The target was L-2-amino-thiazoline-4-carboxylic acid hydrolase from Eubacteriales.

Target sequence: MFNPNDPVGKATEMAAKLFALIADEVLRNCGEEEGSQIVRKAVRRYGLMRGEAIRANILADGKELTFENAEAYSDYPPNQAWDCESQVEGNCLREVNRVCPFSTAFRALGLEQIGKLYCEEIDLALNQAIFGNIRFERPRLFTDGPDAPCEMIVTKL

The starting design was an 84-residue minibinder: MFDVAKAERVVDELERLAKRLGKESDDPQDKKDAKIALKSVRWQRTMLERKKRGLLDSTENFFLELGYERAKEKAAFFEAKLAS

Co-folded model of the target and the binder:
Amino acid sequence: MFNPNDPVGKATEMAAKLFALIADEVLRNCGEEEGSQIVRKAVRRYGLMRGEAIRANILADGKELTFENAEAYSDYPPNQAWDCESQVEGNCLREVNRVCPFSTAFRALGLEQIGKLYCEEIDLALNQAIFGNIRFERPRLFTDGPDAPCEMIVTKL
Amino acid sequence: MFDVAKAERVVDELERLAKRLGKESDDPQDKKDAKIALKSVRWQRTMLERKKRGLLDSTENFFLELGYERAKEKAAFFEAKLAS
């Protein structure tokens, strides 16, 4: 059950606000094109770091790199901070978040386009690091409108 | 000191209650909540096994303890729903 007061969610909102303000400053000082590239690169590094740790833990336990195991070895504990539905069919995971503490924070600051830099890079990098060769799609993102959900599709190739 | 055996029993009970709620309830929200709880069960078992092997860092230990308190609350909530 979704809980907007979930402590993991509140901690995540704090981190998201700091990221957004730093990223906004990068864009203001380096220009939008160059600043965006710098921010995306930093987010990608973070996502790869997270995914590499998760992958290493799965493999160290002698387990396969499946969507179920990536979830069981997540670096986020069970929480009520996301209003999320997910479906796995074969090699494809589809995930829809109606509410996310990242998008909540970005909207609260009016920094949605800055937040897009995070959301387009983080899950791609994370899943690439865990699964290797993938196709990554973002059919919908919170920046599409005030009530827009975030949708992600990951296909292991 | 965190009691792994007690935590394992709480996780087992949560799994039992979630499976029962997901099967018996006609409420789509209960079925969704049950699925979410089963994902939590898998995460918690993974971390409990790693804890028994001495593989958790301080952050992971903190999250395991938080997850344990959440599992107790969720199990009590599901039990109350099934009793009504």
């Amino acid at each position: 059950m979704f809980n907007p007061n979930d402590p993991v969610g509140k901690a995540t909102e704090m981190a998201a606000k700091l990221f957004a303000l730093i990223a906004d400053e990068v864009l203001r000082n380096c220009g939008e094109e160059e600043g965006s590239q710098i921010v995306r690169k930093a987010v990608r590094r973070y996502g790869l770091m997270r995914g590499e740790a998760i992958r290493a833990n799965i493999l160290a336990d002698g387990k396969e790199l499946t969507f179920e195991n990536a979830e069981a070895y997540s670096d986020y504990p069970p929480n009520q901070a996301w209003d999320c539905e997910s479906q796995v069919e074969g090699n494809c995971l589809r995930e829809v978040n109606r509410v996310c503490p990242f998008s909540t924070a970005f909207r609260a600051l009016g920094l949605e386009q800055i937040g897009k830099l995070y959301c387009e890079e983080i899950d791609l990098a994370l899943n690439q690091a865990i699964f290797g060769n993938i196709r990554f799609e973002r059919p919908r993102l919170f920046t599409d409108g005030p009530d827009a959900p975030c949708e992600m599709i990951v296909t292991k190739l | 000191m965190f009691d792994v055996a007690k935590a394992e029993r709480v996780v087992d009970e949560l799994e039992r209650l979630a499976k029962r709620l997901g099967k018996e309830s006609d409420d789509p929200q209960d079925k969704k909540d049950a699925k979410i709880a089963l994902k939590s069960v898998r995460w918690q078992r993974t971390m409990l096994e790693r804890k028994k092997r001495g593989l958790l860092d301080s952050t992971e230990n903190f999250f395991l303890e938080l997850g344990y308190e959440r599992a107790k609350e969720k199990a009590a909530f599901f039990e109350a729903k099934l009793a009504s």

The site on the target centred on a helix bearing Glu68, Glu71, Ala72 and Tyr73, and on the following loop, which included Pro77 and Pro78. Further acidic residues, Asp6, Asp61 and Glu85, lay around this patch. The binder met it mainly through helix 2, with support from helix 3. All structures and binding outcomes here were computed, and none was measured.

## Candidate 1: Thr46Val

Thr46, in binder helix 2, rested against the target's Ala72 and Tyr73. Replacing it with valine was predicted to be harmless but no gain, so threonine stayed. Valine kept the same partners, although binder Trp43 lost contact with Ala72. The two side chains share a branched shape, which suggested that the threonine hydroxyl was dispensable.

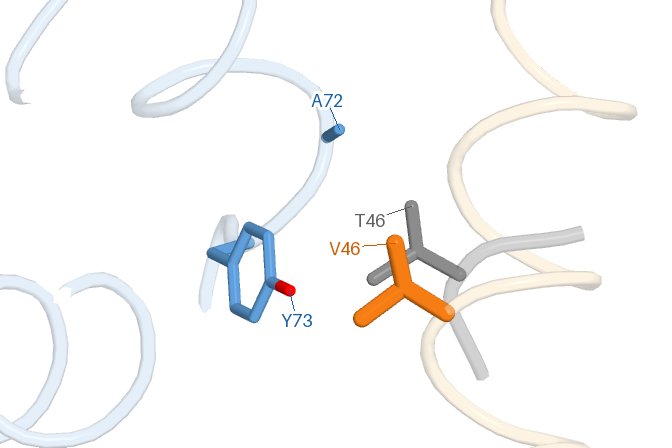
Thr46Val, with the old side chain in gray, the new one in orange, and target Ala72 and Tyr73 in blue. Throughout, dashed lines are the polar contacts of just the one model drawn; the text follows the consensus of the predictions, so the two can differ.

## Candidate 2: Thr46Ser

Serine kept the hydroxyl of the same threonine but removed its methyl group from beside target Ala72 and Tyr73. This candidate was expected to be a weaker binder and was dropped. Ser46 still touched Tyr73 but traded packing against Ala72 for a hydrogen bond to its backbone. Binder Trp43 and Arg50 picked up contacts, while Lys32 lost its salt bridge to target Glu85. Taken with valine, this suggested that filling the space mattered more than hydrogen bonding.

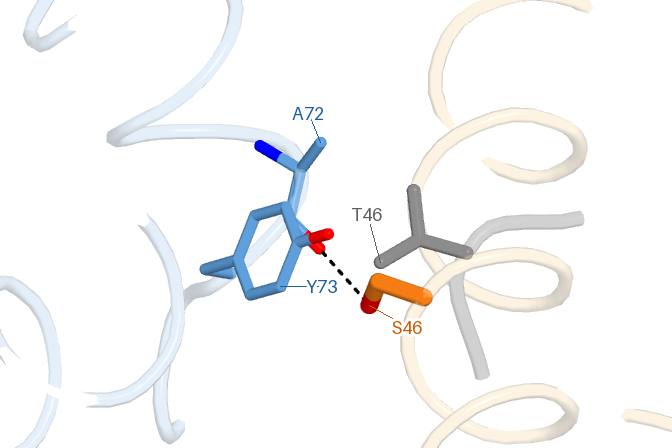
Thr46Ser beside target Ala72 and Tyr73.

## Candidate 3: Ile36Asp

Ile36 in binder helix 2 only grazed the target's Met1. Aspartate here was predicted to be helpful and entered the working design. It too made only glancing contact with Met1, but binder Lys32 gained a hydrogen bond to the backbone of target Cys84. The carboxylate may have oriented that lysine, one helical turn away, or simply suited a lightly buried position better than a hydrophobic group.

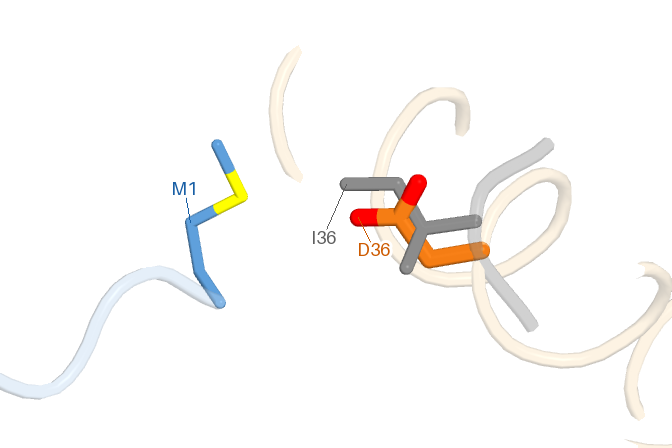
Ile36Asp near target Met1.

## Candidate 4: Met1Gly

The binder's own Met1, in the loop at its N terminus, had no lasting contact with the target. The glycine variant was expected to be a stronger binder and was carried forward. Glycine did not engage the target either. Elsewhere, binder Arg50 gave up packing against target Tyr73 and formed a salt bridge with Asp61. The contacts did not show how so remote a substitution could help.

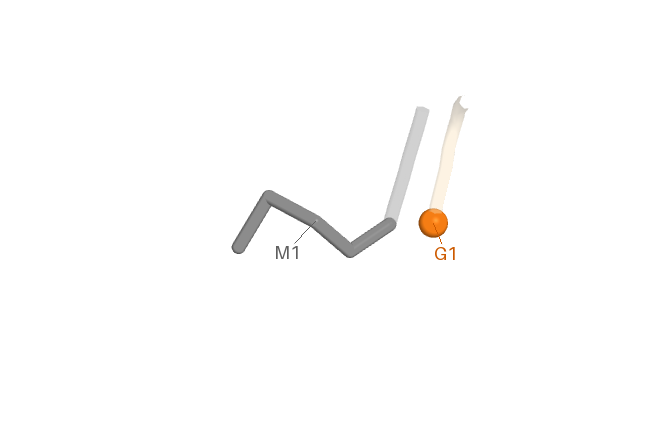
Met1Gly in the binder, with no target residue close enough to draw.

## Candidate 5: Phe63Tyr

Phe63, in binder helix 3, lay against target Pro77. Adding a hydroxyl to its ring left predicted binding about the same, and phenylalanine was retained. Tyrosine made the same contact. Aromatic faces fit well against proline rings, and the hydroxyl apparently added nothing to that pairing.

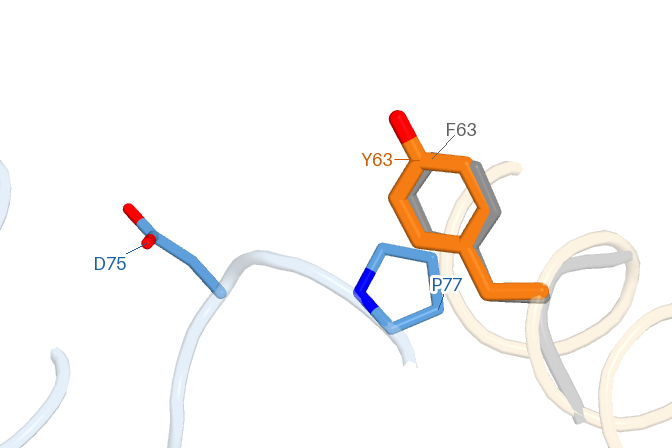
Phe63Tyr with target Asp75 and Pro77.

## Candidate 6: Met47Gln

Met47 in binder helix 2 brushed the target's Ala72 and Tyr73. Glutamine, similar in length but polar, was predicted to be harmful and was not kept. It formed a hydrogen bond to the backbone of Ala72, while binder Arg50 lost its salt bridge to target Asp61. The new bond may not have repaid that loss or the cost of stripping water from an amide.

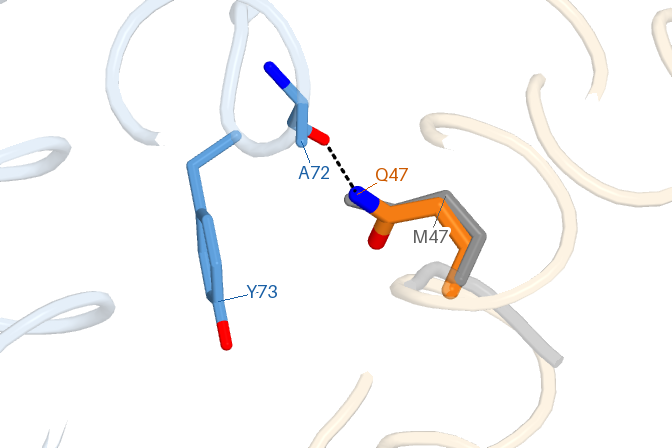
Met47Gln next to target Ala72 and Tyr73.

## Candidate 7: Arg42Glu

Arg42 in binder helix 2 lay along target Glu68 and formed salt bridges with Glu68 and Glu71. With the charge reversed, the candidate was expected to be a much weaker binder, and arginine stayed. Glu42 lost those interactions and merely skimmed Ala72. Binder Arg50 also came away from target Asn57 and Asp61. Repulsion from the target's glutamates probably loosened this stretch of the interface.

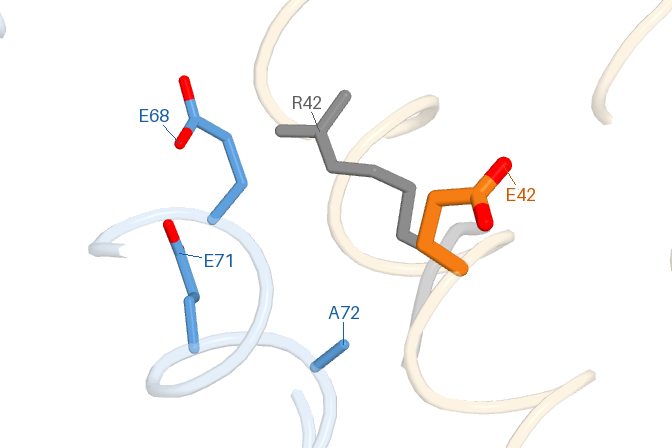
Arg42Glu with target Glu68, Glu71 and Ala72.

## Candidate 8: Gly67Val

Gly67 in binder helix 3 made no consistent contact with the target. Substituting valine was predicted to be helpful, and it joined Asp36 and Gly1 in the working design. The new side chain reached target Pro78. It probably filled a gap beside the nonpolar proline ring, and replacing a flexible glycine may also have steadied the helix.

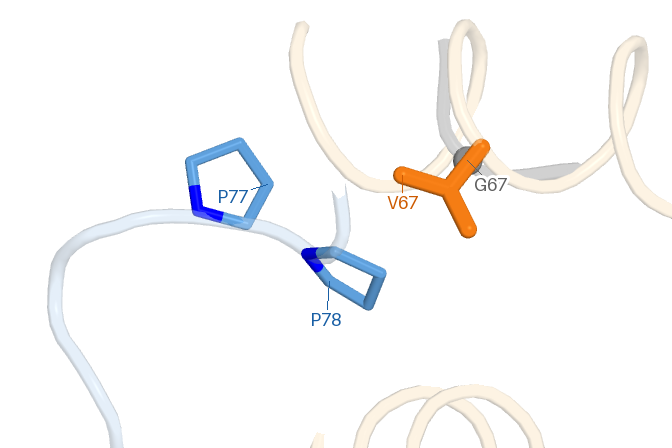
Gly67Val beside target Pro77 and Pro78.

## Candidate 9: Lys35Leu

Lys35 in binder helix 2 donated a hydrogen bond to the backbone of Ser86, on a target strand. Leucine was predicted to be harmless, without any advantage, and was not adopted. It had no stable contact with the target, implying that the lost bond had contributed little, perhaps because water competed for it.

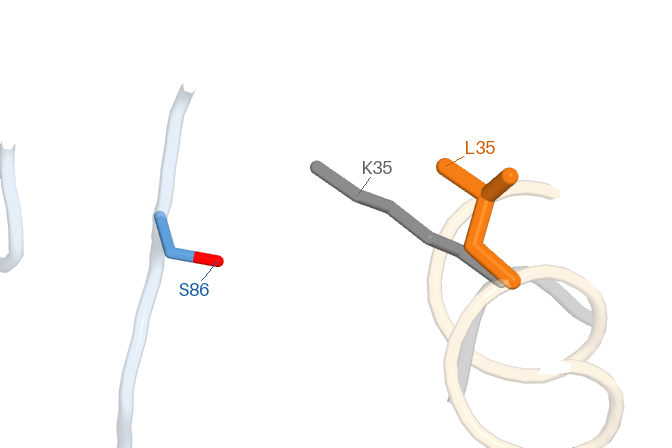
Lys35Leu near target Ser86.

## Candidate 10: Arg53Glu

Arg53, late in binder helix 2, formed a salt bridge with target Asp61. The glutamate variant was expected to bind about as well, and the working design was unchanged. Glu53 no longer held any contact with the target. Unlike at position 42, an acid here may have had room to turn toward solvent and escape repulsion.

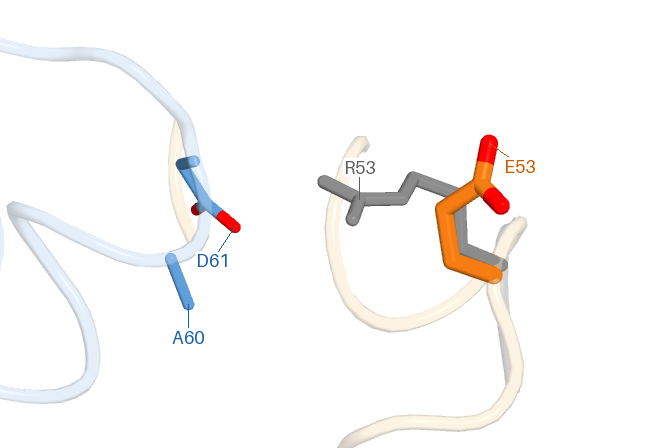
Arg53Glu with target Ala60 and Asp61.

## Candidate 11: Phe63Trp

Binder Phe63, the partner of target Pro77, was enlarged to tryptophan. The substitution was predicted to be neutral and was set aside. The indole stayed against Pro77 and also reached target Val8. Since phenylalanine, tyrosine and tryptophan fared alike, a ring against the proline seemed sufficient.

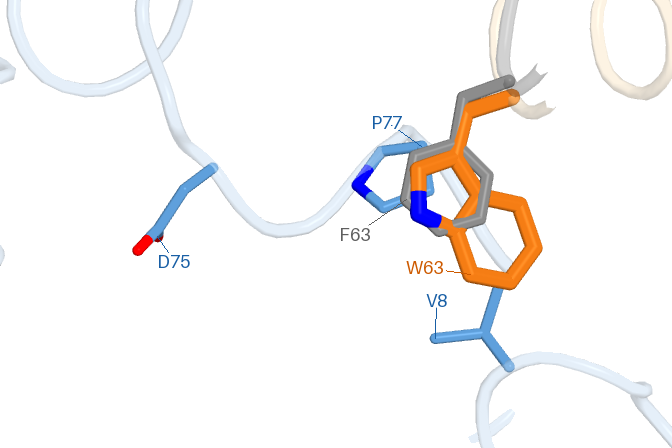
Phe63Trp among target Val8, Asp75 and Pro77.

## Candidate 12: Asp33Asn

Asp33 in binder helix 2 was hydrogen-bonded to the backbone of target Met1. Exchanging its acid for an amide made no appreciable difference to predicted binding, so aspartate remained. Asparagine preserved the bond, which suggested that the negative charge was not needed.

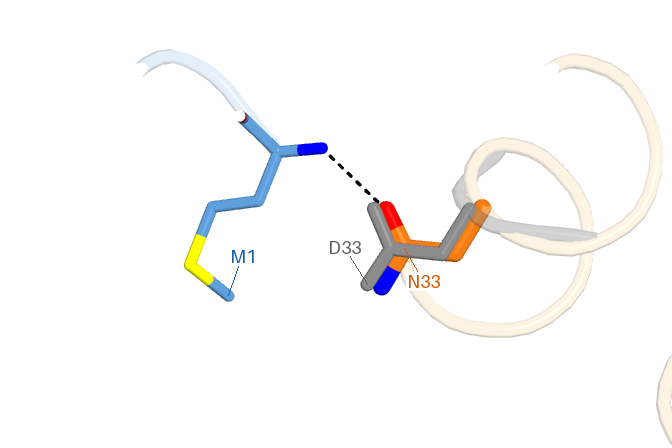
Asp33Asn beside target Met1.

## Candidate 13: Lys35Arg

Binder Lys35, with its bond to the backbone of target Ser86, was changed to arginine, keeping the positive charge. This candidate was expected to be neither a stronger nor a weaker binder, and lysine stayed. Arginine formed a salt bridge with target Glu85 instead, apparently exchanging one minor polar contact for another.

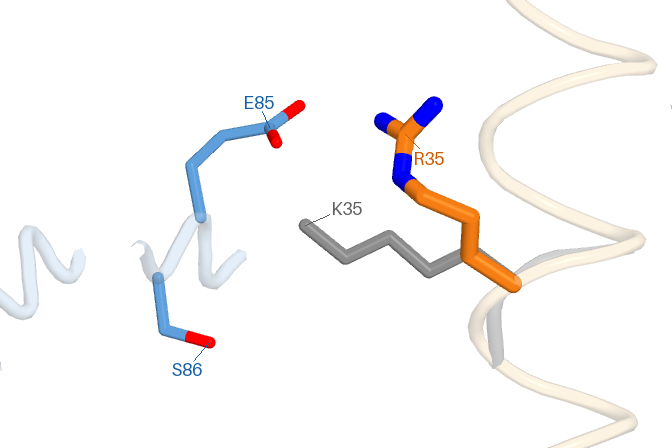
Lys35Arg with target Glu85 and Ser86.

## Candidate 14: Trp43Gln

Trp43, in the middle of binder helix 2, nestled against target Ala72, Pro77 and Pro78 and donated a hydrogen bond to the backbone of Ser74. Glutamine was predicted to be very harmful and was rejected. It touched Ala72 and Pro78 and bonded to the backbone of Tyr76, but lost Pro77 and Ser74.

The surroundings shifted too. Binder Gln44 replaced Ser40 against target Pro78, binder Asp33 lost its bond to target Met1, and binder Lys32 paired with target Asp83. A small polar side chain probably could not stand in for the broad indole surface.

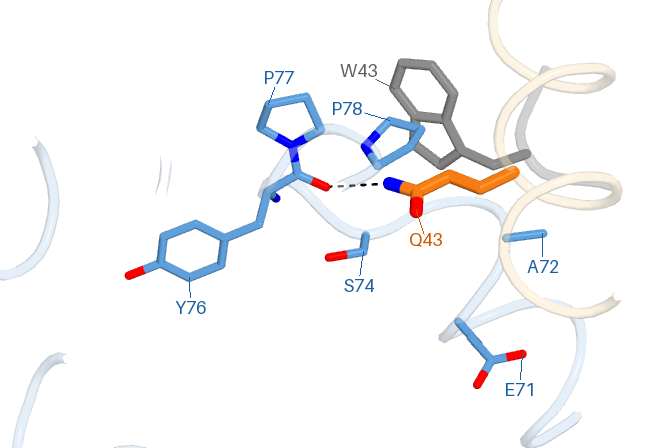
Trp43Gln with target Glu71, Ala72, Ser74, Tyr76, Pro77 and Pro78.

## Candidate 15: Trp43Leu

The same tryptophan, spanning target Ala72, Ser74 and the proline pair, was replaced by nonpolar leucine. This candidate was expected to be a far weaker binder, so tryptophan was kept. Leucine touched all those residues but could not hydrogen-bond to Ser74. Again, binder Gln44 took over from Ser40 at target Pro78, and Lys32 paired with target Asp83. With glutamine also faring badly, the position appeared to need the indole's size and flat shape, perhaps together with its hydrogen bond.

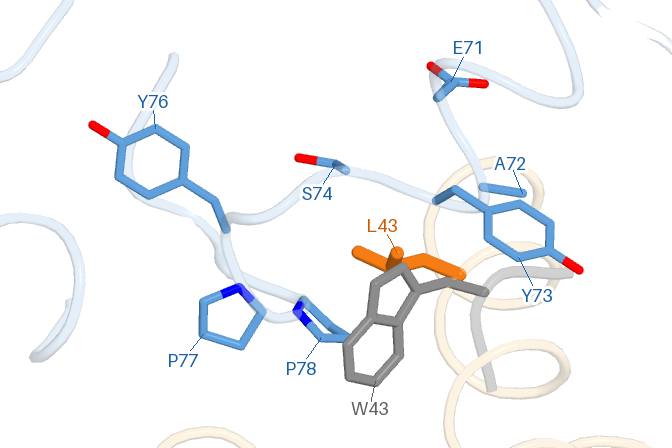
Trp43Leu with target residues including Ala72, Ser74, Pro77 and Pro78.

## Candidate 16: Lys35Ile

Branched, nonpolar isoleucine replaced binder Lys35, the residue bonded to the backbone of target Ser86. It was predicted to be harmless but no improvement, and was not carried forward. Ile35 had no persistent target contact, and binder Lys32 stopped packing against target Glu85. As with leucine and arginine, position 35 seemed to matter little.

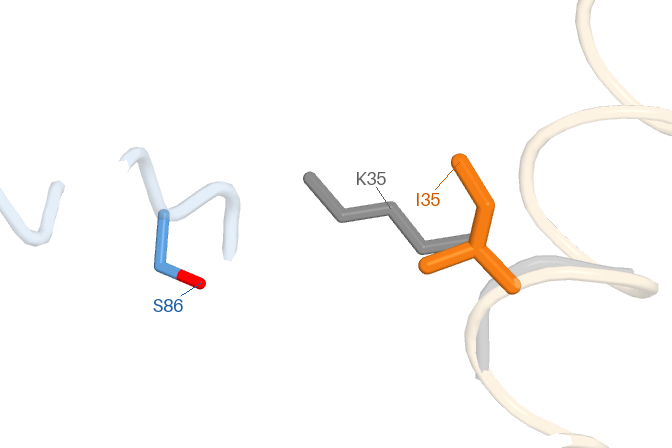
Lys35Ile near target Ser86.

## What the predictions favored

The best design combined Met1Gly, Ile36Asp and Gly67Val. It was expected to be a much stronger binder than the start, and its interface was modelled with confidence.

Final sequence: GFDVAKAERVVDELERLAKRLGKESDDPQDKKDAKDALKSVRWQRTMLERKKRGLLDSTENFFLELVYERAKEKAAFFEAKLAS

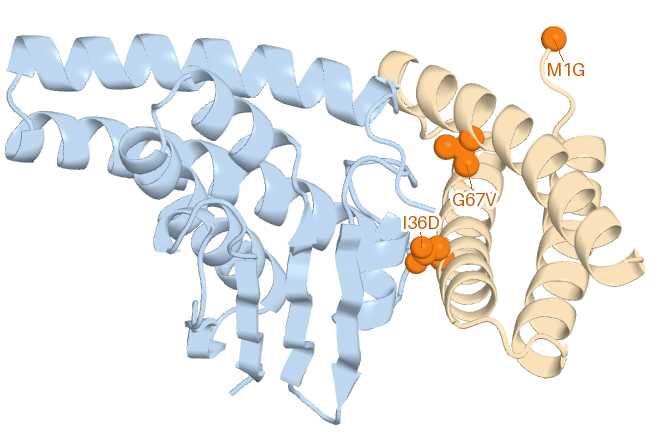
The final complex, with the target in pale blue, the binder in pale orange, and side chains that differ from the start as orange spheres.

The predictions favored a binder anchored by Arg42 and Trp43: a positive side chain facing target Glu68 and Glu71, next to a large aromatic one covering Ala72, Pro77 and Pro78 and bonding to the Ser74 backbone. Around these anchors they favored threonine or valine at binder position 46 and valine at 67 against target Pro78, while any of the aromatic rings tried served at 63. Aspartate at 36 and glycine at 1 were also preferred, though direct contacts did not explain why.

Binder positions 33, 35 and 53 tolerated the substitutions tried, even where a polar contact disappeared. The changes to avoid, according to the predictions, were an acid at 42, a smaller nonaromatic residue at 43, serine at 46 and glutamine at 47. At the centre of this site, a new hydrogen bond did not appear to compensate for lost nonpolar bulk.